The target was ribokinase from Actinomycetes.

Target sequence: MGRVAVVGSLNVDLVTGVERHPRPGETVRGEGLEHRPGGKGANQALAAARAGARTTLVGRVGDDAAGSSYLIGLRREDVDVSRVRRTRGTPTGHALIVVDGSGENTIVIAAGANGELTPDDVEDCADVVREADVLLLQLEVPLPAVEAAARLARGAGTRVLLNPSPVTALGPSLLDHVDLVVANEDEARSLGGWDGPLITTLGARGARWRAPRVDLHRDALRVDVVDTTGAGDALAGAVAAALADGLDEAAALERGVAAGARAATHDGAQDWLLD

Starting minibinder sequence: SKEEQLLEYAKKKLGISDDDIKEVEVDAWYDDDDDDDDDDLKVAILIELKNGTTAIVMPDGEIVIN

The predicted pose of the binder on its target:
């Protein structure tokens, strides 16, 4: 059984629907309010665990009910959350999501406890990172913590997968320690200075894996899309799990594309609920 | 145990009995800054009721219902 370590975010997503997005200064009436578990770290950890990997999440939640509810939910799905720390005086991270009648999102991130993750927190989990077959990283926690995790993994021979999302400027202090980037087209375009292995997600056209000795494409089955939220995270987690199991690039990509397609056919990708 | 004490507290505060409860889950952690091990363990519970209501009961007695 392959081991995946994830260093990343946990968010509670507060989602409401509107007919149209408000302009600055406007008040509009929303339709309902939904609490969804989110955060790229937790989403990717869940996806890796569901793909069969022994998965450990490193991150931070608040010392609050939202944090406890989230960790209980992840534990029910066989994610090891023993390395998620509580953060006094800072709430669990949240995303405020408004969805208009066309399905377009406006998202405001309140990082909360995610913003408190430090290099020292990561060093305290060095055993988890070093013993993993794959380390999976995103950019929803502070870059110094992400860099610390990548350095620990590189020193131990742990394979490093980076989902460089959300888009931010990156340099050699992180990228020199990355073995594979998993990104959508916009993220890949924005990522300067990366000429290493890359999986580009292509939405309905699946994904492409490009490296010096690898050039693979897998189409996604065209399905009735319910909600694309988390499809990229599902792909990243499934690829991480496949690589942790020692599968080759073709098999890993096929599993990733399948996971992404399955996520897109489910409302909110909600195999677990955060109350 | 702390879990049992917290559950009895919650049952009284919410006016529920064991017959109302479908499931109880536990979350527990230690504070890093405290050097008294017996007093450091924090426990929260999630109570799922048969009617679909859930409640989180925090170490300080705060109850959040969803």
């Amino acid at each position: 059984m392959g081991r995946v370590a994830v260093v990343g975010s946990l968010n509670v997503d507060l989602v409401t629907g509107v007919e149209r997005h408000p302009r600055p200064g406007e008040t509009v009436r929303g339709e309902g309010l939904e609490h969804r578990p989110g955060g790229k770290g937790a989403n990717q950890a869940l996806a890796a665990a569901r793909a069969g990997a022994r998965t450990t999440l490193v991150g931070r939640v608040g010392d609050d009910a939202a944090g406890s509810s989230y960790l209980i939910g992840l534990r029910r799905e066989d994610v090891d959350v023993s390395r998620v720390r509580r953060t006094r005086g800072t709430p669990t991270g949240h995303a405020l999501i408004v969805v208009d009648g066309s399905g377009e999102n406006t998202i405001v991130i309140a990082a909360g406890a995610n913003g408190e993750l430090t290099p020292d927190d990561v060093e305290d989990c060095a055993d988890v990172v070093r013993e993993a077959d794959v380390l999976l990283l995103q950019l929803e926690v502070p870059l110094p913590a992400v860099e610390a995790a990548a350095r620990l993994a590189r020193g131990a021979g742990t394979r490093v997968l980076l989902n460089p999302s959300p888009v931010t400027a990156l340099g050699p202090s992180l990228l020199d320690h990355v073995d594979l980037v998993v990104a959508n087209e916009d993220e890949a375009r924005s990522l300067g200075g990366w000429d290493g292995p890359l999986i580009t997600t292509l939405g309905a056209r699946g994904a492409r894996w490009r490296a010096p000795r690898v050039d693979l494409h897998r189409d996604a089955l065209r399905v009735d899309v319910v909600d694309t939220t988390g499809a990229g995270d599902a792909l990243a987690g499934a690829v991480a799990a496949a690589l942790a199991d020692g599968l080759d690039e073709a098999a890993a990509l096929e599993r990733g594309v399948a996971a992404g397609a399955r996520a897109a056919t489910h409302d909110g990708a909600q195999d677990w609920l955060l109350d | 145990s702390k879990e049992e004490q917290l559950l009895e507290y919650a049952k009284k505060k919410l006016g529920i009995s064991d017959d109302d409860i479908k499931e109880v889950e536990v979350d527990a952690w230690y504070d890093d800054d405290d050097d008294d091990d017996d007093d450091d363990l924090k426990v929260a519970i999630l109570i799922e009721l048969k009617n679909g209501t859930t409640a989180i009961v925090m170490p300080d007695g705060e109850i959040v219902i969803n």

All structures were modelled, and every effect on binding was predicted from those models rather than measured.

## Trial 1

The binder mutations p.Glu25Asp, p.Val26Ala and p.Glu48Asp together scored above the starting design and were kept. Binder strand residues Glu25 and Glu48 had respectively rested against and grazed target Arg76; both shorter aspartates formed salt bridges with it. Ala26 preserved a backbone hydrogen bond to target Arg75. Better charge pairing may explain the gain, though this trial could not apportion credit.

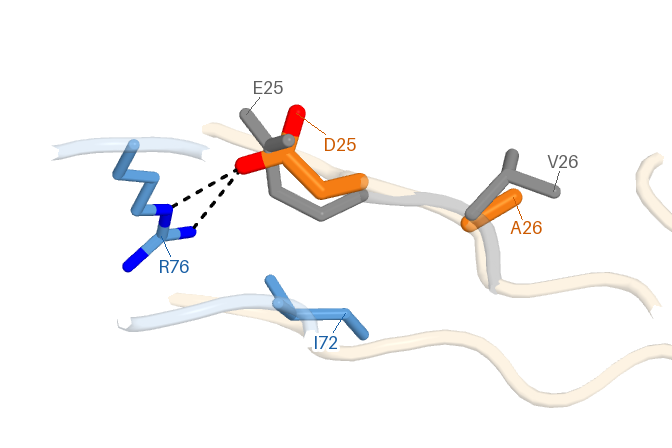
Binder p.Glu25Asp and p.Val26Ala near target Ile72 and Arg76, with old side chains gray, new ones orange and target residues blue. The close-ups each come from a single predicted structure, whose polar contacts are dashed; the text follows the consensus of the predictions, so the two can differ.

## Trial 2

With p.Asp25Ser, p.Asp33Ala and p.Met58Ala, computed binding went far down, and the set was dropped. The model could not place this binder reliably. Previously, Asp25 had paired with target Arg76, and Met58 had covered target Asp64, Ala65 and Ser68. Losing that charge or that bulk could have been costly.

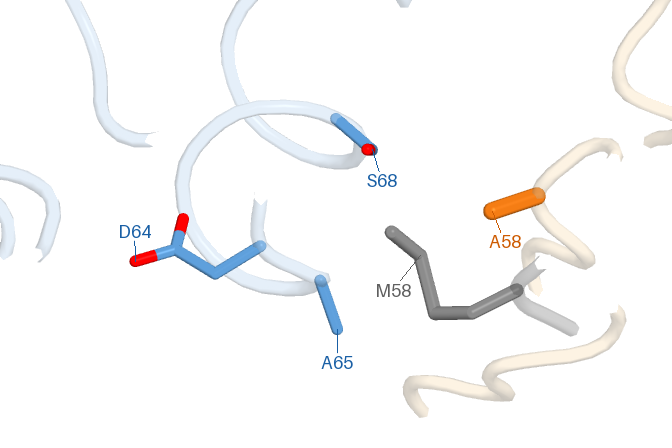
Binder p.Met58Ala beside target Asp64, Ala65 and Ser68.

## Trial 3

Alone, p.Asp33Ala scored about level with the best design so far and was not adopted. Either side chain at this loop position only brushed target Arg88, and a salt bridge from binder Lys42 to target Asp63 vanished without evident cost. The previous trial's fall therefore probably came from its other mutations.

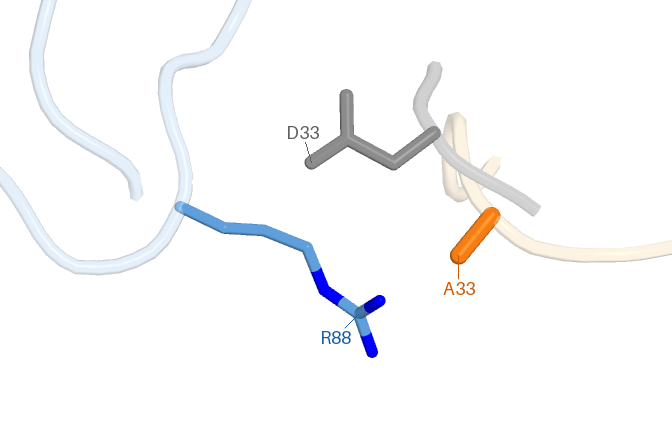
Binder p.Asp33Ala near target Arg88.

## Trial 4

The combination p.Glu23Lys, p.Asp32Glu and p.Asp48Tyr was expected to hurt and was discarded. Lys23 brought positive charge against target Arg76, while Tyr48 offered that arginine a hydrogen bond in place of a salt bridge. Both plausibly suited it less well. In the binder loop, Glu32 traded target Arg85 for Arg60 and approached the target's negatively charged Asp121.

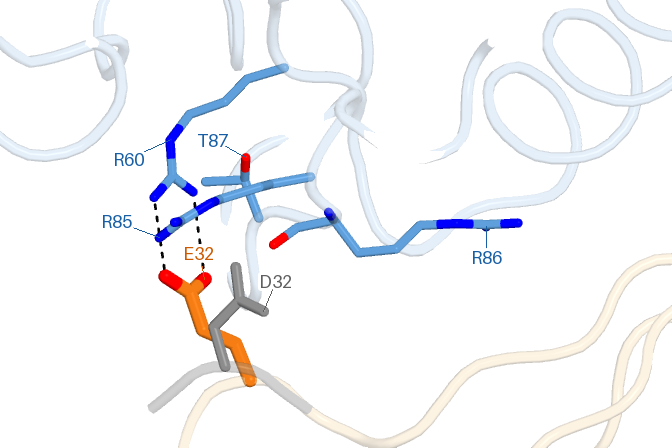
Binder p.Asp32Glu among target Arg60, Arg85, Arg86 and Thr87.

## Trial 5

Computed binding went down with p.Asp25Glu, p.Ala26Val and p.Val43Ile, so none was retained. Glu25 still paired with target Arg76, Val26 kept the backbone bond to target Arg75, and position 43 made no lasting contact either way. Elsewhere, binder Asp32 and Lys42 lost their salt bridges, suggesting a subtle shift of the interface.

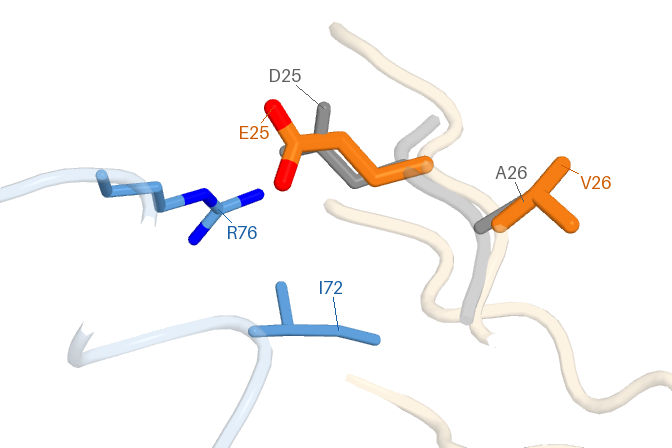
Binder p.Asp25Glu and p.Ala26Val beside target Ile72 and Arg76.

## Trial 6

By itself, p.Asp25Glu scored below the best design so far, and aspartate stayed. Glutamate remained against target Ile72 and reached Arg75 as well as Arg76, but binder Asp32 lost target Arg85 and binder Met58 lost target Ser68. With charge unchanged, the longer side chain may have seated the binder less well. An extra salt bridge did not guarantee a gain.

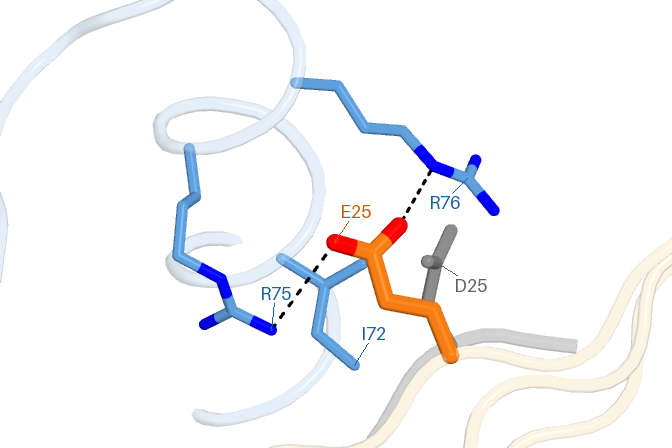
Binder p.Asp25Glu with target Ile72, Arg75 and Arg76.

## Trial 7

Together, p.Asp25Tyr, p.Trp29Glu and p.Ile56Gly were expected to hurt greatly and were rejected. No dependable binding arrangement emerged. Tyrosine removed the charge facing target Arg76, and glycine removed the side chain lying against target Ala65 and Ser68. Trp29 had contacted target Arg86 and hydrogen-bonded to target Asp63, which a glutamate might repel.

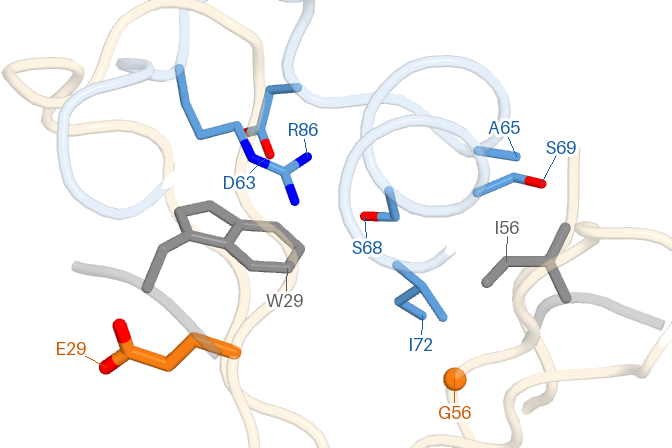
Binder p.Ile56Gly and p.Trp29Glu, laid onto the earlier pose, near target Asp63, Ala65, Ser68 and Arg86.

## Trial 8

A variant carrying p.Asp27His, p.Trp29His and p.Ile56Met scored far below the best design so far and was set aside. Its placement was uncertain. Asp27 had formed salt bridges with target Arg75 and Arg86 and a hydrogen bond to target Ser68. A ring there might fit poorly, although reshaping the packing residues at 29 and 56 could matter as much.

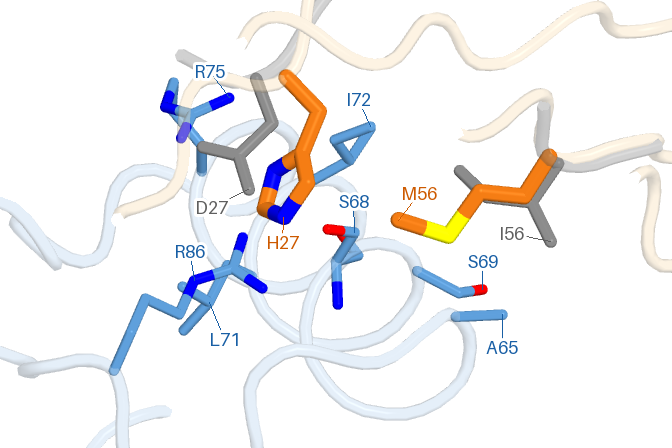
Binder p.Asp27His and p.Ile56Met, overlaid on the earlier pose, near target Ala65, Ser68, Ile72, Arg75 and Arg86.

## Trial 9

After p.Ala26Leu, p.Asp27Trp and p.Val64His, computed binding went down sharply, and the mutations were abandoned. The model found no convincing fit. All three enlarged binder residues that touched the target helix: Ala26 at Arg75, Asp27 at Ser68 and Ile72, and Val64 at Ala65. Crowding was a plausible cause.

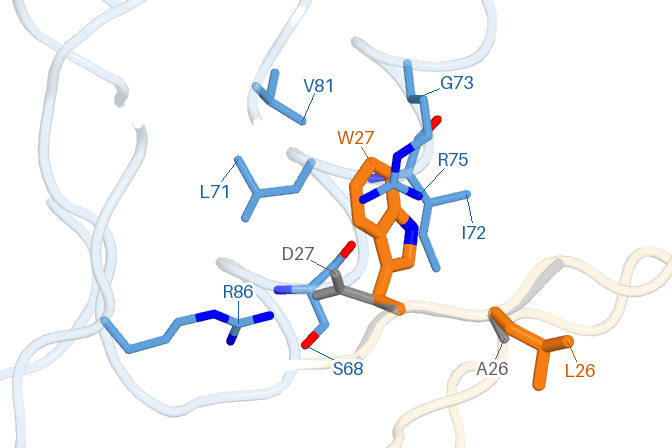
Binder p.Asp27Trp and p.Ala26Leu, placed on the earlier pose, beside target Ser68, Ile72, Arg75 and Arg86.

## Trial 10

The mutations p.Glu23Arg, p.Asp34Glu and p.Asp48Gly scored below the best design so far and were not kept. Arg23 touched target Leu274 but pressed a like charge against target Arg76, whose salt bridge to position 48 disappeared. Loop position 34 lost only a glancing contact with target Arg88. As in trial 4, making Arg76's surroundings less acidic probably hurt.

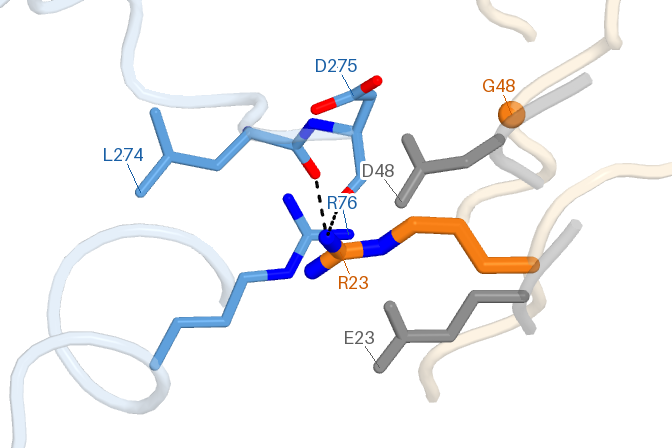
Binder p.Glu23Arg and p.Asp48Gly near target Arg76, Leu274 and Asp275.

## Trial 11

The single mutation p.Asp27Thr was expected to help and was carried forward. It gave up salt bridges to target Arg75 and Arg86 and a hydrogen bond to Ser68, and the threonine nestled against target Ser68 and Ile72. Binder Asp25 picked up Arg75. Threonine favors strands and carries a methyl group, so it may have fitted the helix surface better while its neighbor supplied the charge.

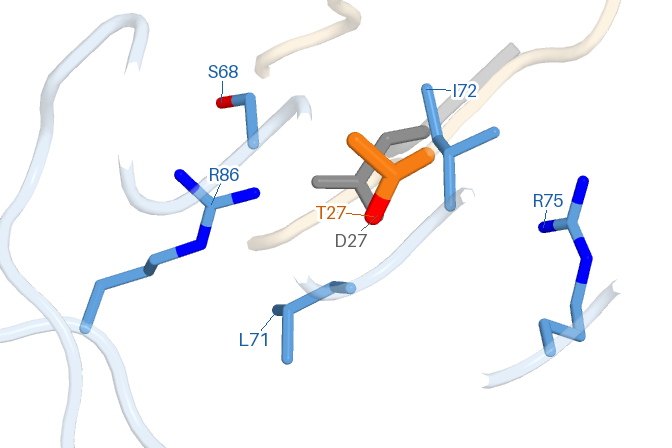
Binder p.Asp27Thr among target Ser68, Leu71, Ile72, Arg75 and Arg86.

## Trial 12

Adding p.Ala44Arg, p.Ile45Val and p.Ile56Lys sent computed binding far down, so the Thr27 design stood. The variant had no trustworthy placement. Binder strand residues Ala44 and Ile45 had only skimmed the target helix around Ile72, while Ile56 had lain against target Ala65 and Ser68. Long, positive side chains probably suited this uncharged patch poorly, especially on an arginine-rich face.

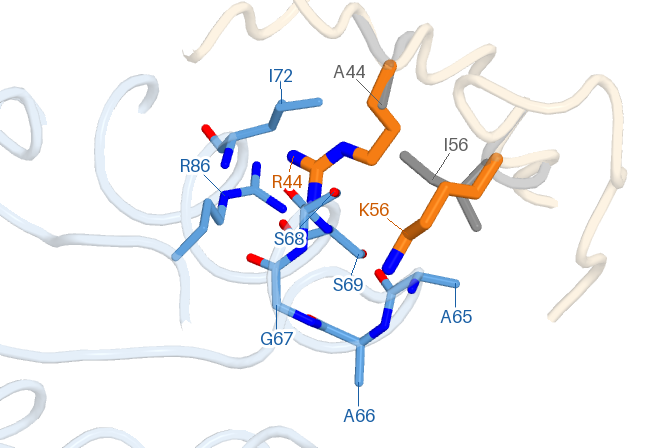
Binder p.Ile56Lys and p.Ala44Arg, superimposed on the earlier pose, near target Ala65, Ser68, Ser69 and Ile72.

## Trial 13

With p.Asp32Glu, p.Leu46Gln and p.Ile56Val, computed binding went up, and all three were kept. Asp32 had by then only grazed target Arg86; Glu32 bridged to target Arg60 and Arg85, despite nearby Asp121. Gln46 retained leucine's contact with target Ile72 and added a hydrogen bond to Ser69. Val56 held target Ala65 but lost Ser68, and binder Glu23 gained a salt bridge to target Arg76. The new polar contacts may explain the gain, but no mutation was isolated, and Glu32 had also appeared in the unfavorable trial 4.

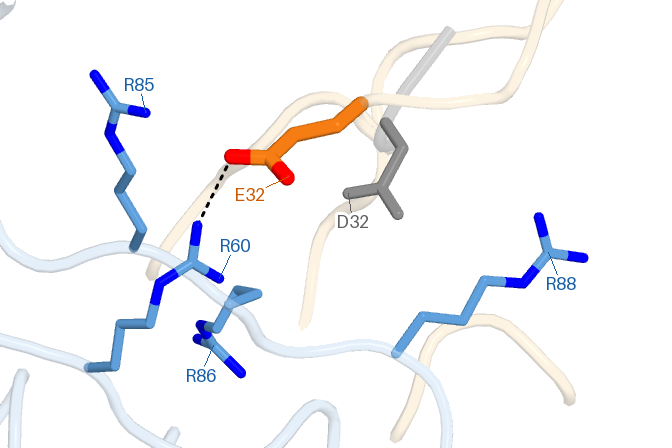
Binder p.Asp32Glu with target Arg60, Arg85, Arg86 and Arg88.

## Trial 14

The set p.Glu23Tyr, p.Glu32Arg and p.Val56Asp scored far below the best design so far and was discarded. The complex could not be modelled with confidence. Tyr23 removed an acidic partner of target Arg76, Arg32 reversed the charge facing target Arg60 and Arg85, and Asp56 put a charge where valine had met target Ala65. Any of these could have contributed.

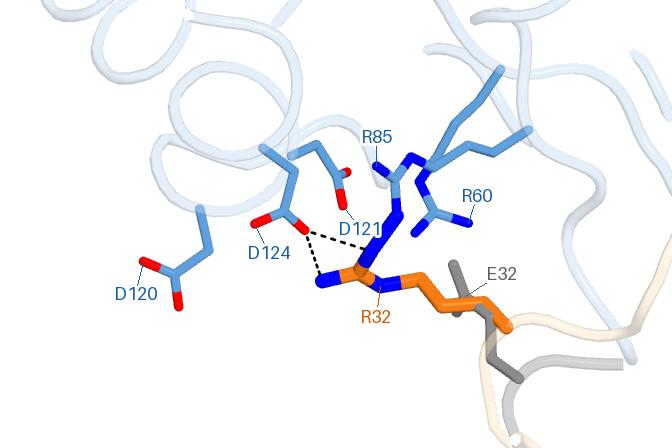
Binder p.Glu32Arg near target Arg60, Arg85 and Asp121.

## The final design and its lessons

The best design overall came from trial 13 and scored far above the start, with a confidently predicted interface. It carried p.Glu25Asp, p.Val26Ala, p.Asp27Thr, p.Asp32Glu, p.Leu46Gln, p.Glu48Asp and p.Ile56Val.

Final sequence: SKEEQLLEYAKKKLGISDDDIKEVDATAWYDEDDDDDDDDLKVAIQIDLKNGTTAVVMPDGEIVIN

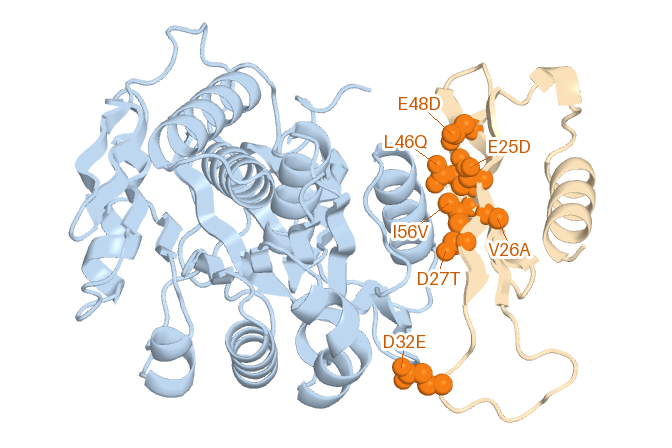
The whole final complex, with the target pale blue, the binder pale orange and side chains that differ from the start as orange spheres.

The predictions favored acidic binder residues facing the target's arginines: Glu23, Asp25 and Asp48 around Arg76, Asp25 also at Arg75, and Glu32 at Arg60 and Arg85. Along the target helix from Ala65 to Ile72, they favored uncharged binder side chains: compact Thr27, hydrogen-bonding Gln46, and hydrophobic Val56, Met58 and Val64. Binder Trp29 lay against target Asp63 and Arg86, and the backbone of binder Ala26 held target Arg75.

The firmest preferences, each tested alone, were aspartate over glutamate at 25 and threonine over aspartate at 27. Less certainly, because the mutations came in groups, the predictions favored avoiding positive charge at 23, 32 and 44, loss of the acids at 25 and 48, bulky residues at 26 and 27, replacement of Trp29 or Met58, and glycine or a charge at 56.